Mutating an antibody Fv against Replication protein A 14 kDa subunit B

The target is Replication protein A 14 kDa subunit B from Mesangiospermae: MDTSNPAVFVNMELLRMYVGRKVRAVIQVIRSEGGVIIGKSTDEQQLVIKGTPPSFPLTTFVEVIGIADSNQSIRAEIWTNFGDTFDTYAYNQLCQLANGEYKHLFL

The starting Fv, numbered sequentially along its heavy chain (HC) and along its light chain (LC), is: VH: QVQLVQSGAEVKKPGASVKVSCKAFGYTFTKDSIHWVRQAPGQGLEWVGWIKPKNGRTNYAQKFQGRVTMTRDTSISTAYMELSRLRSDDTAVYYCARIRNTSFEFDIWGQGTMVTVSS VL: DIQMTQSPSSVSASVGDRVTIACRASESIYDSVNWYQQRPGKAPQLLIYAASKLQSGVPSRFSGSGSGTDFTLTINSLQPEDFATYYCQQALPFPYTFGGGTKLEIK

Predicted starting complex, target first:
């Protein structure tokens, strides 16, 4: 890949490798505090989501696409509701695949 | 009645390995993650790492990477921590603790397992 | 790694006193702070989570406050059973880190 600049699939463990890059992650929404949303990453860590949330209500699981602005936060630009159930185990395995031996197939 | 019960104290020589068990009672073992925290005599608390019982995924603090292995047996609701190539500065009480998945606090701690490493 | 600086390292107080223990994070952790009490020879016990939320079964004389980098644990009307060591802990990124502890002694 490619002629575009796709958002990299990340979880919390991988996020530090992509600070300054466009990323995508799925979180379980936990709480709002101090103007941010705190979620649970697919690898079971707290992940901070900055940026203005959308006007629609969020479901339990949300995909965010945005810029990794630190090793523990994403400044989200796009929010997508994934509903109240989500296979976080499968998503975490996708993150490992997309960033491991088969990385060249996702770039 | 939720509790974590750990194996008994161990005395080891430098270079040996130790394996500490942590058996869960009173909750669904695969629902919440198990963390390991140690405390050297007279010292503070130090995070060692974490295991997710449902799938066995682990994460270790960098200083223990390569020396620690965390496993579990879901059929007996038991988590294990094995520390290899022991040194005298590994002498500590080793705690297992449950983290609440929704609020990320250690709400239940095992009683601790003293591991003494002496020549 | 996030450093948690706890002060004072020890405090002498009398039954009935009000005691305040401070904890400072090296970078913002929002409200992701937990407080524990450890009596001699015992495992730590949770007092406060998410900076200010009281754990079930903990006496109301314990309270927590703060956000960002500065947090406090307050014990109102100190009781004999409150003489112990207290730890703050950040729960945002791995590795989770603890403050150095505050030993509360009877005057």
């Amino acid at each position: 890949m490619d002629t575009s600049n796709p958002a990299v699939f990340v979880n919390m463990e991988l996020l530090r490798m992509y600070v300054g890059r466009k990323v995508r992650a799925v979180i379980q929404v936990i709480r709002s505090e101090g103007g941010v949303i705190i979620g649970k990453s697919t690898d079971e860590q707290q992940l901070v989501i900055k940026g203005t949330p959308p006007s629609f209500p969020l479901t339990t699981f949300v995909e965010v696409i945005g810029i990794a602005d630190s090793n523990q936060s994403i400044r989200a630009e796009i929010w997508t509701n994934f509903g109240d159930t989500f296979d976080t185990y499968a998503y975490n395995q996708l993150c490992q695949l997309a960033n491991g031996e088969y990385k060249h197939l996702f770039l | 009645q939720v509790q974590l019960v750990q194996s008994g104290a161990e005395v080891k020589k430098p270079g040996a390995s130790v394996k500490v068990s942590c058996k869960a009672f009173g909750y669904t073992f695969t629902k919440d993650s198990i963390h390991w925290v140690r405390q050297a005599p007279g010292q503070g608390l130090e995070w060692v790492g974490w295991i997710k019982p449902k799938n066995g995924r682990t994460n270790y603090a960098q200083k223990f990477q390569g020396r620690v292995t965390m496993t579990r047996d879901t059929s007996i609701s038991t988590a294990y921590m094995e520390l290899s190539r022991l040194r005298s500065d590994d002498t500590a009480v080793y705690y297992c603790a449950r983290i609440r998945n929704t609020s990320f606090e250690f709400d239940i701690w095992g009683q601790g397992t003293m591991v003494t490493v002496s020549s | 790694d996030i450093q948690m600086t706890q002060s004072p390292s020890s405090v002498s107080a009398s039954v009935g006193d009000r005691v305040t223990i401070a904890c400072r994070a090296s970078e913002s952790i929002y409200d992701s702070v937990n407080w524990y009490q450890q009596r001699p020879g015992k495992a730590p016990q949770l007092l406060i989570y998410a900076a200010s939320k009281l754990q079930s079964g903990v006496p109301s004389r314990f309270s927590g406050s703060g956000s960002g980098t500065d947090f406090t644990l307050t014990i109102n009307s100190l009781q004999p059973e409150d003489f112990a060591t207290y730890y703050c802990q950040q729960a945002l990124p791995f590795p989770y880190t603890f403050g150095g502890g505050t030993k509360l002694e009877i005057k």

Every structure and binding outcome here comes from computational prediction, and none from measurement.

1. Under the HC N55D variant, interaction with the target is predicted to be strongly favored. This CDR-H2 position rests against target Tyr89 as either Asn or Asp, but nearby HC Arg57 gains a salt bridge to target Glu44. The new carboxylate may act indirectly, by organizing the loop and its basic side chains. The variant becomes the working design.

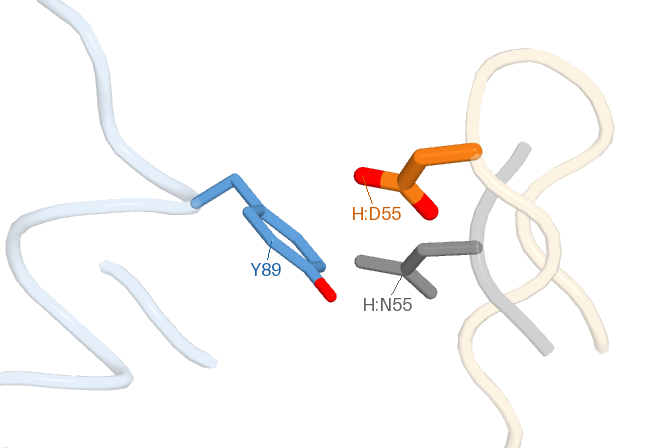
HC N55D beside target Tyr89, with the old side chain gray, the new one orange and the target blue. These views use one predicted model apiece and draw its polar contacts as dashes; the text goes by what most predictions agree on, which may be fewer bonds.

2. Together, HC D55N, HC T102V and LC S32G are predicted to hurt binding. HC Asn55 only grazes target Tyr89, and HC Arg57 loses its bonds to target Thr42 and Glu44. HC Val102, like Thr, makes only marginal contact. LC Gly32 gives up the serine's hydrogen bonds to target Arg31 and Gln46, and LC Leu92 loses its backbone bond to Gln46. Undoing the first mutation is a plausible cause, though the three effects are mixed here.

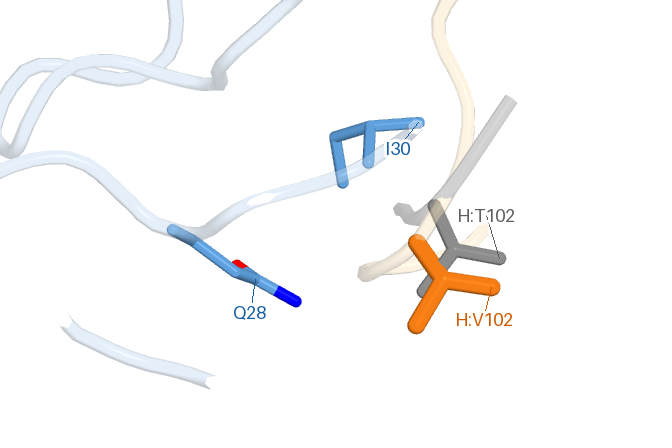
HC T102V near target Gln28 and Ile30.

3. Combining HC R57L, HC T102F and LC I29L likely leaves complex formation unaffected. HC Leu57 lies against target Asp43, replacing the arginine's contacts with target Thr42, Glu44 and Tyr89. HC Phe102 stays peripheral, and LC Leu29 has no lasting contact. A new hydrogen bond from HC Lys52 to target Thr88 may offset the losses, so the arginine's salt bridge appears dispensable in this setting. None of these mutations is kept.

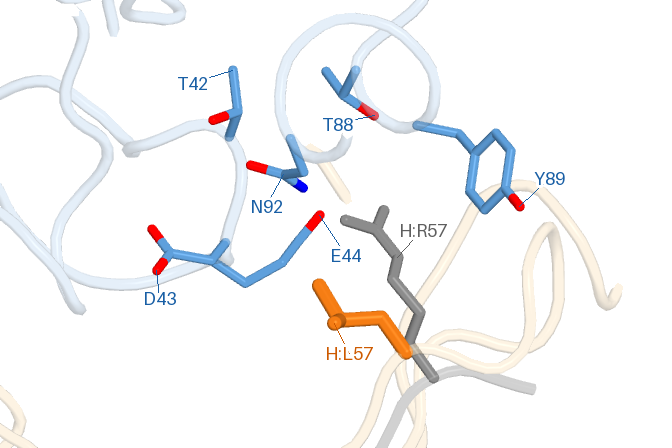
HC R57L among target Thr42, Asp43, Glu44 and Tyr89.

4. The LC D31K variant is predicted to leave this binder about as able to bind the target. In CDR-L1, Asp31 forms a salt bridge with target Arg31 but also sits near the like charge of target Glu33. Lys loses the bridge and still lies against Glu33. With both charges present on this patch, the reversal may simply trade one compromise for another. The working design keeps Asp.

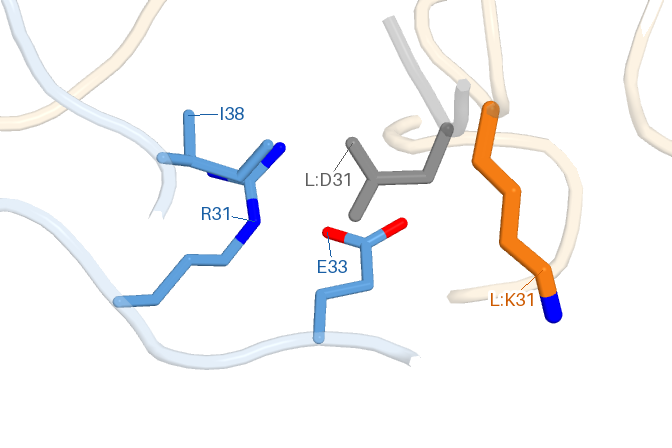
LC D31K beside target Arg31, Glu33 and Ile38.

5. With HC T102S, LC D31N and LC S32G, the modelled complex stays about as stable as before. LC Asn31 hydrogen-bonds to target Glu33 in place of the salt bridge to target Arg31, LC Gly32 again loses the serine's hydrogen bonds, and HC Ser102 only skims the surface. Tolerance of glycine here points toward HC D55N as the liability in variant 2, without proving it. The working design is unchanged.

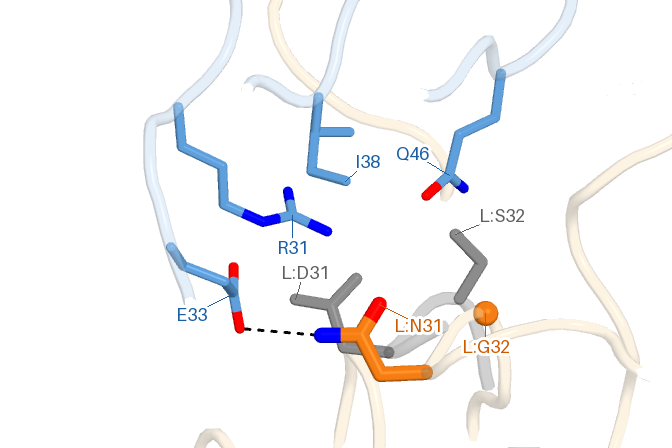
LC D31N and S32G near target Arg31, Glu33 and Gln46.

6. The LC A50S change is computed to be neutral for binding. This CDR-L2 alanine just brushes target Arg31, and serine makes no persistent contact. The added hydroxyl apparently finds no partner on the target, and the mutation is not carried forward.

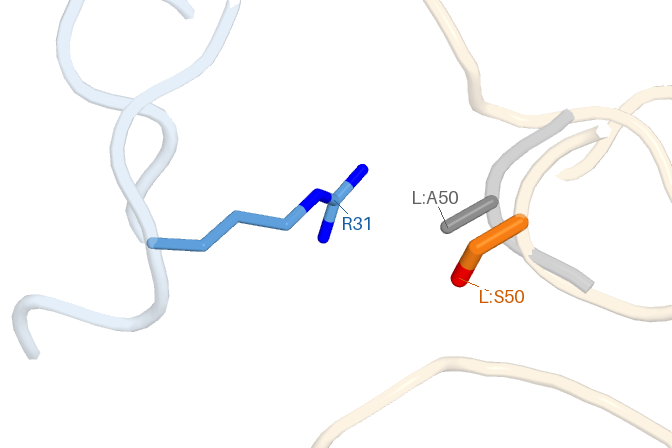
LC A50S near target Arg31.

7. HC W50K likely disfavors complex formation. The CDR-H2 tryptophan lies against target Glu44, whereas lysine hardly reaches it, and HC Arg57 loses its contacts with target Thr42, Glu44 and Tyr89. A positive charge near a glutamate looks attractive, yet no new salt bridge appears. The broad ring probably supplies a shape that a flexible chain cannot, and Trp stays.

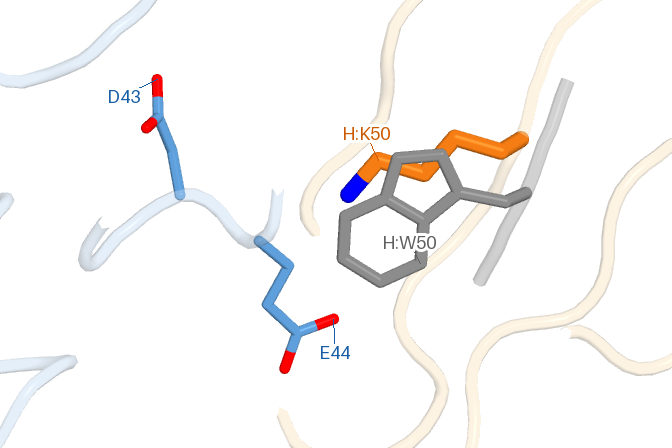
HC W50K beside target Asp43 and Glu44.

8. The variant with HC R57G, LC A91N and LC F94N is expected to be less able to bind the target. Glycine removes all the target contacts of HC Arg57. In CDR-L3, Asn91 keeps its backbone bond to target Gln46 and adds another hydrogen bond there, while Asn94 retains the phenylalanine's contacts with target Gln45. The extra bond seems insufficient to offset losing two large side chains, though no single mutation can be blamed. All three are set aside.

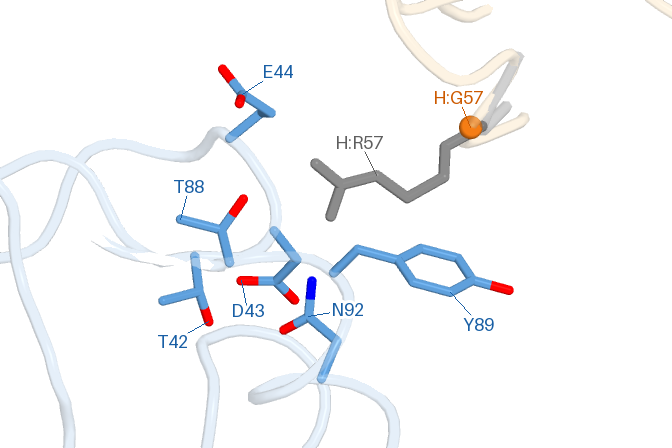
HC R57G among target Thr42, Glu44 and Tyr89.

9. Owing to LC F94V, the predicted complex weakens. Valine keeps both the backbone hydrogen bond and the packing with target Gln45, so the contacts alone do not explain the loss. An aromatic ring may cover this surface better than a small side chain, which would also fit the asparagine in variant 8. Phe is retained.

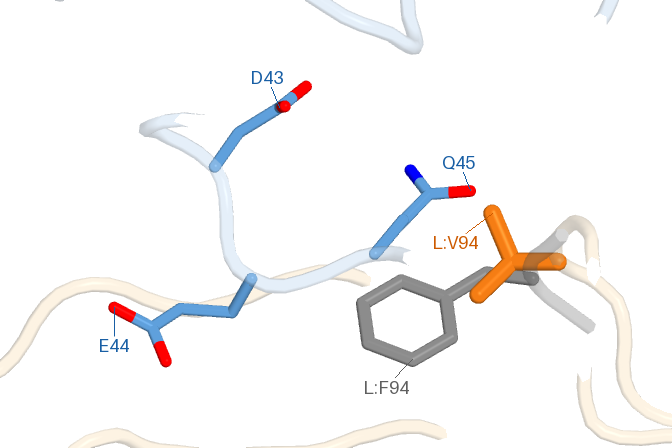
LC F94V beside target Asp43, Glu44 and Gln45.

10. Under the variant with HC K52H, HC R57G and LC L92A, interaction is predicted to be strongly disfavored. In the working design, HC Lys52 and Arg57 both form salt bridges to target Glu44, and LC Leu92 lies against target Gln46 and Gln72. The variant cannot be placed reliably on the target, so its contacts are unknown. Stripping two parts of the interface at once may be too much, and the mutations are dropped.

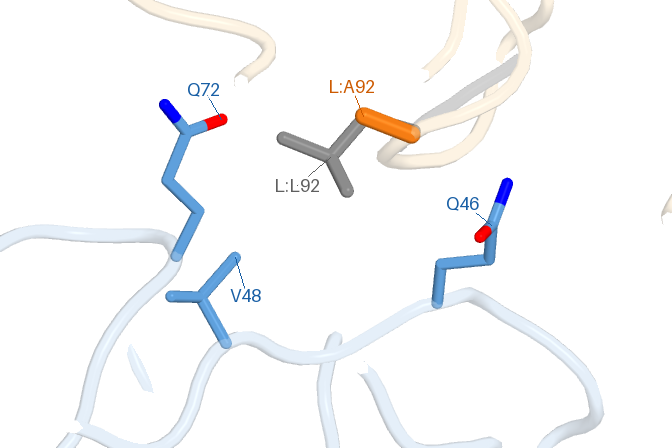
LC L92A, laid onto the working design's pose, near target Gln46, Val48 and Gln72.

11. The HC K52Y change is predicted to hurt binding severely. Tyrosine still rests on target Glu44 but cannot replace the lysine's salt bridge, and the backbone bond between LC Leu92 and target Gln46 also disappears. Added packing by HC Phe104 does not compensate. This suggests that HC position 52 needs charge as well as contact, and Lys stays.

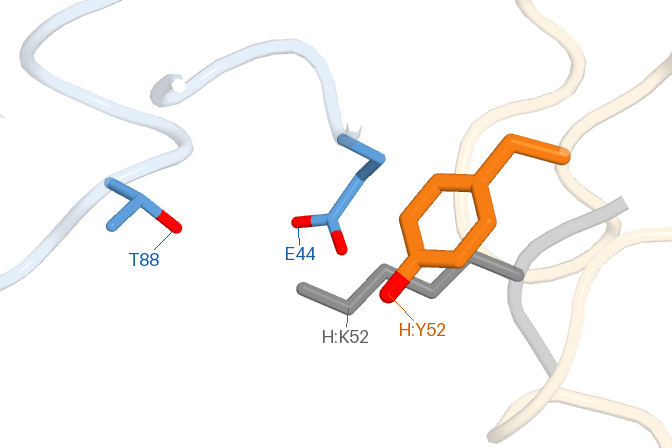
HC K52Y beside target Glu44 and Thr88.

12. HC K52H on its own likely disfavors complex formation. Histidine touches target Glu44 and hydrogen-bonds to it, but the salt bridges from HC positions 52 and 57 are both lost. A mostly uncharged histidine may replace part of the lysine's interaction, which would explain a milder penalty than with tyrosine. The working design again keeps Lys.

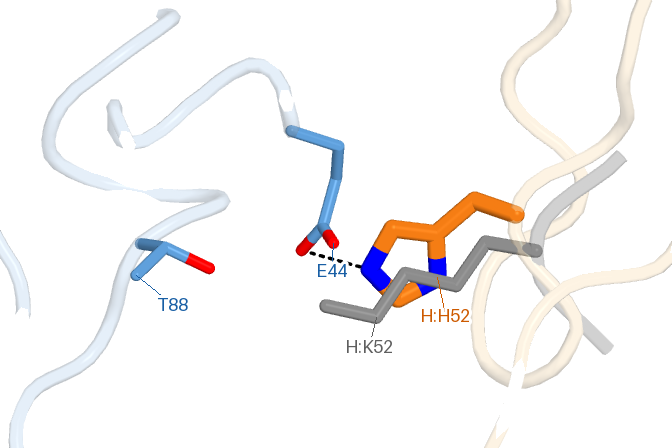
HC K52H beside target Glu44 and Thr88.

13. The variant with LC Y30L, S32A and L92Q is predicted to leave this binder better able to bind the target. LC Leu30 keeps the contact with target Val48, while LC Ala32 loses the serine's hydrogen bonds. LC Gln92 still lies against target Gln46 and Gln72, and replaces a backbone-to-backbone bond with hydrogen bonds to both the backbone and side chain of Gln46. That amide pairing is a plausible source of the gain, but it is not tested alone. All three mutations enter the working design.

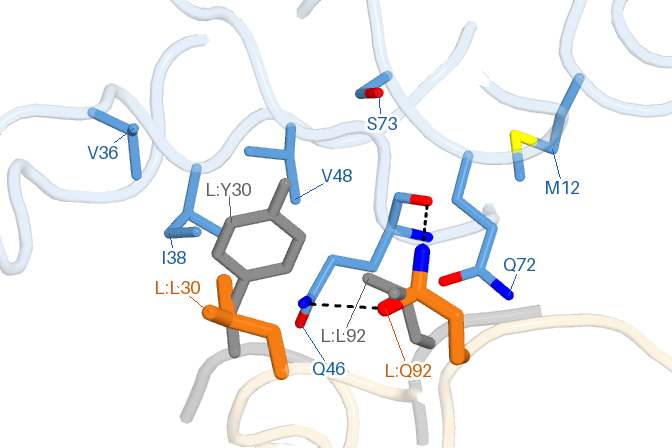
LC L92Q and Y30L among target Val36, Gln46, Val48 and Gln72.

14. Owing to HC I99L, the modelled complex weakens sharply. This CDR-H3 isoleucine only grazes target Lys40, and leucine has no stable contact. The larger changes are next door: HC Arg100 and Asn101 lose their backbone hydrogen bonds to target Lys40, and Asn101 also loses its bond to target Gln28. New hydrogen bonds form but do not make up the loss. The beta-branched isoleucine probably supports the loop's shape, and it is retained.

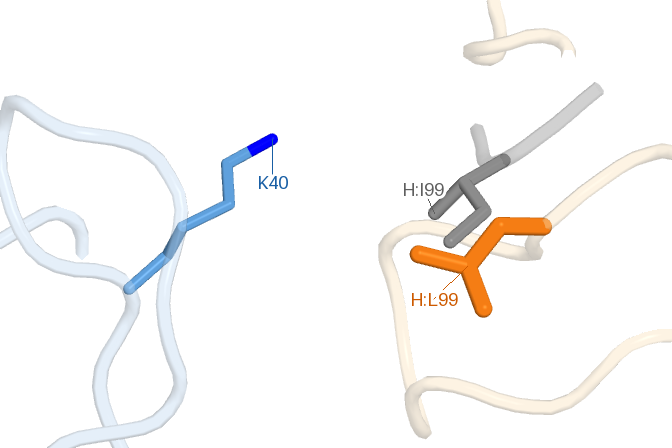
HC I99L near target Lys40.

15. Under the LC L30F variant, interaction with the target is expected to be favored. Leucine contacts only target Val48, whereas phenylalanine reaches target Val36 and Ile38 as well. These strand residues form a nonpolar patch that seems well suited to a broad hydrophobic ring. The mutation joins the working design.

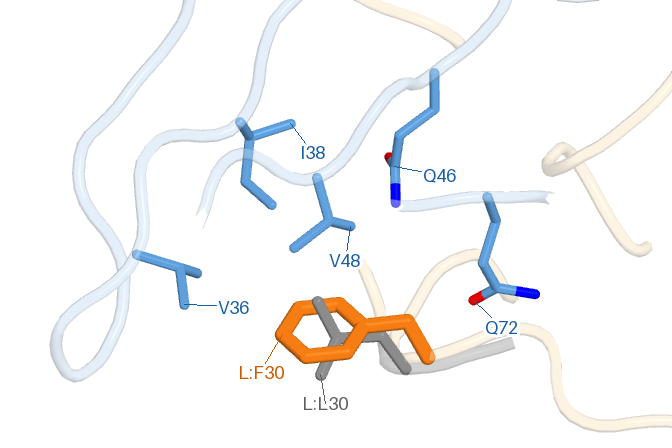
LC L30F beside target Val36, Ile38 and Val48.

The best design overall carries HC N55D with LC Y30F, S32A and L92Q, and is predicted to bind far better than the start: VH: QVQLVQSGAEVKKPGASVKVSCKAFGYTFTKDSIHWVRQAPGQGLEWVGWIKPKDGRTNYAQKFQGRVTMTRDTSISTAYMELSRLRSDDTAVYYCARIRNTSFEFDIWGQGTMVTVSS VL: DIQMTQSPSSVSASVGDRVTIACRASESIFDAVNWYQQRPGKAPQLLIYAASKLQSGVPSRFSGSGSGTDFTLTINSLQPEDFATYYCQQAQPFPYTFGGGTKLEIK

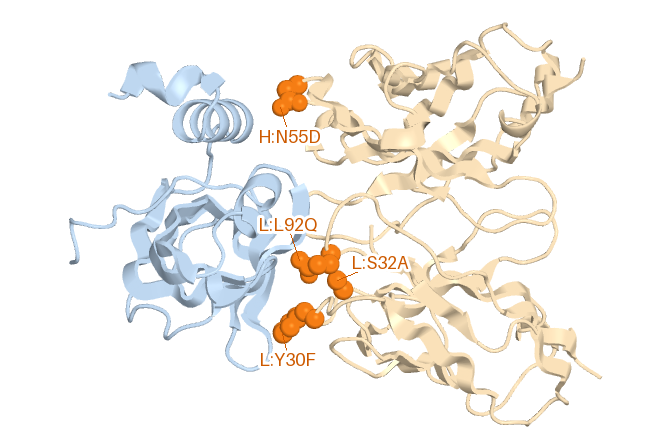
The whole final complex, with the target pale blue, the binder pale orange and side chains that differ from the start as orange spheres.

Around target Glu44, the predictions favor a large aromatic at HC 50 and a positively charged lysine at HC 52, supported by aspartate at HC 55. HC Arg57 adds a salt bridge, although leucine is tolerated there in one combination. Along target Gln45 and Gln46, they favor phenylalanine at LC 94 and, with less certainty, a hydrogen-bonding glutamine at LC 92. The nonpolar patch of target Val36, Ile38 and Val48 suits phenylalanine at LC 30. Target Lys40 is held by the CDR-H3 backbone and HC Phe104, an arrangement that appears to depend on isoleucine at HC 99.

HC 102 and LC 31, 32 and 50 look more permissive, though much of that evidence comes from combined mutations. The predictions argue against removing the charge at HC 52, replacing the rings at HC 50 or LC 94 with smaller side chains, and assuming that a swap as mild as Ile to Leu is safe at the base of CDR-H3.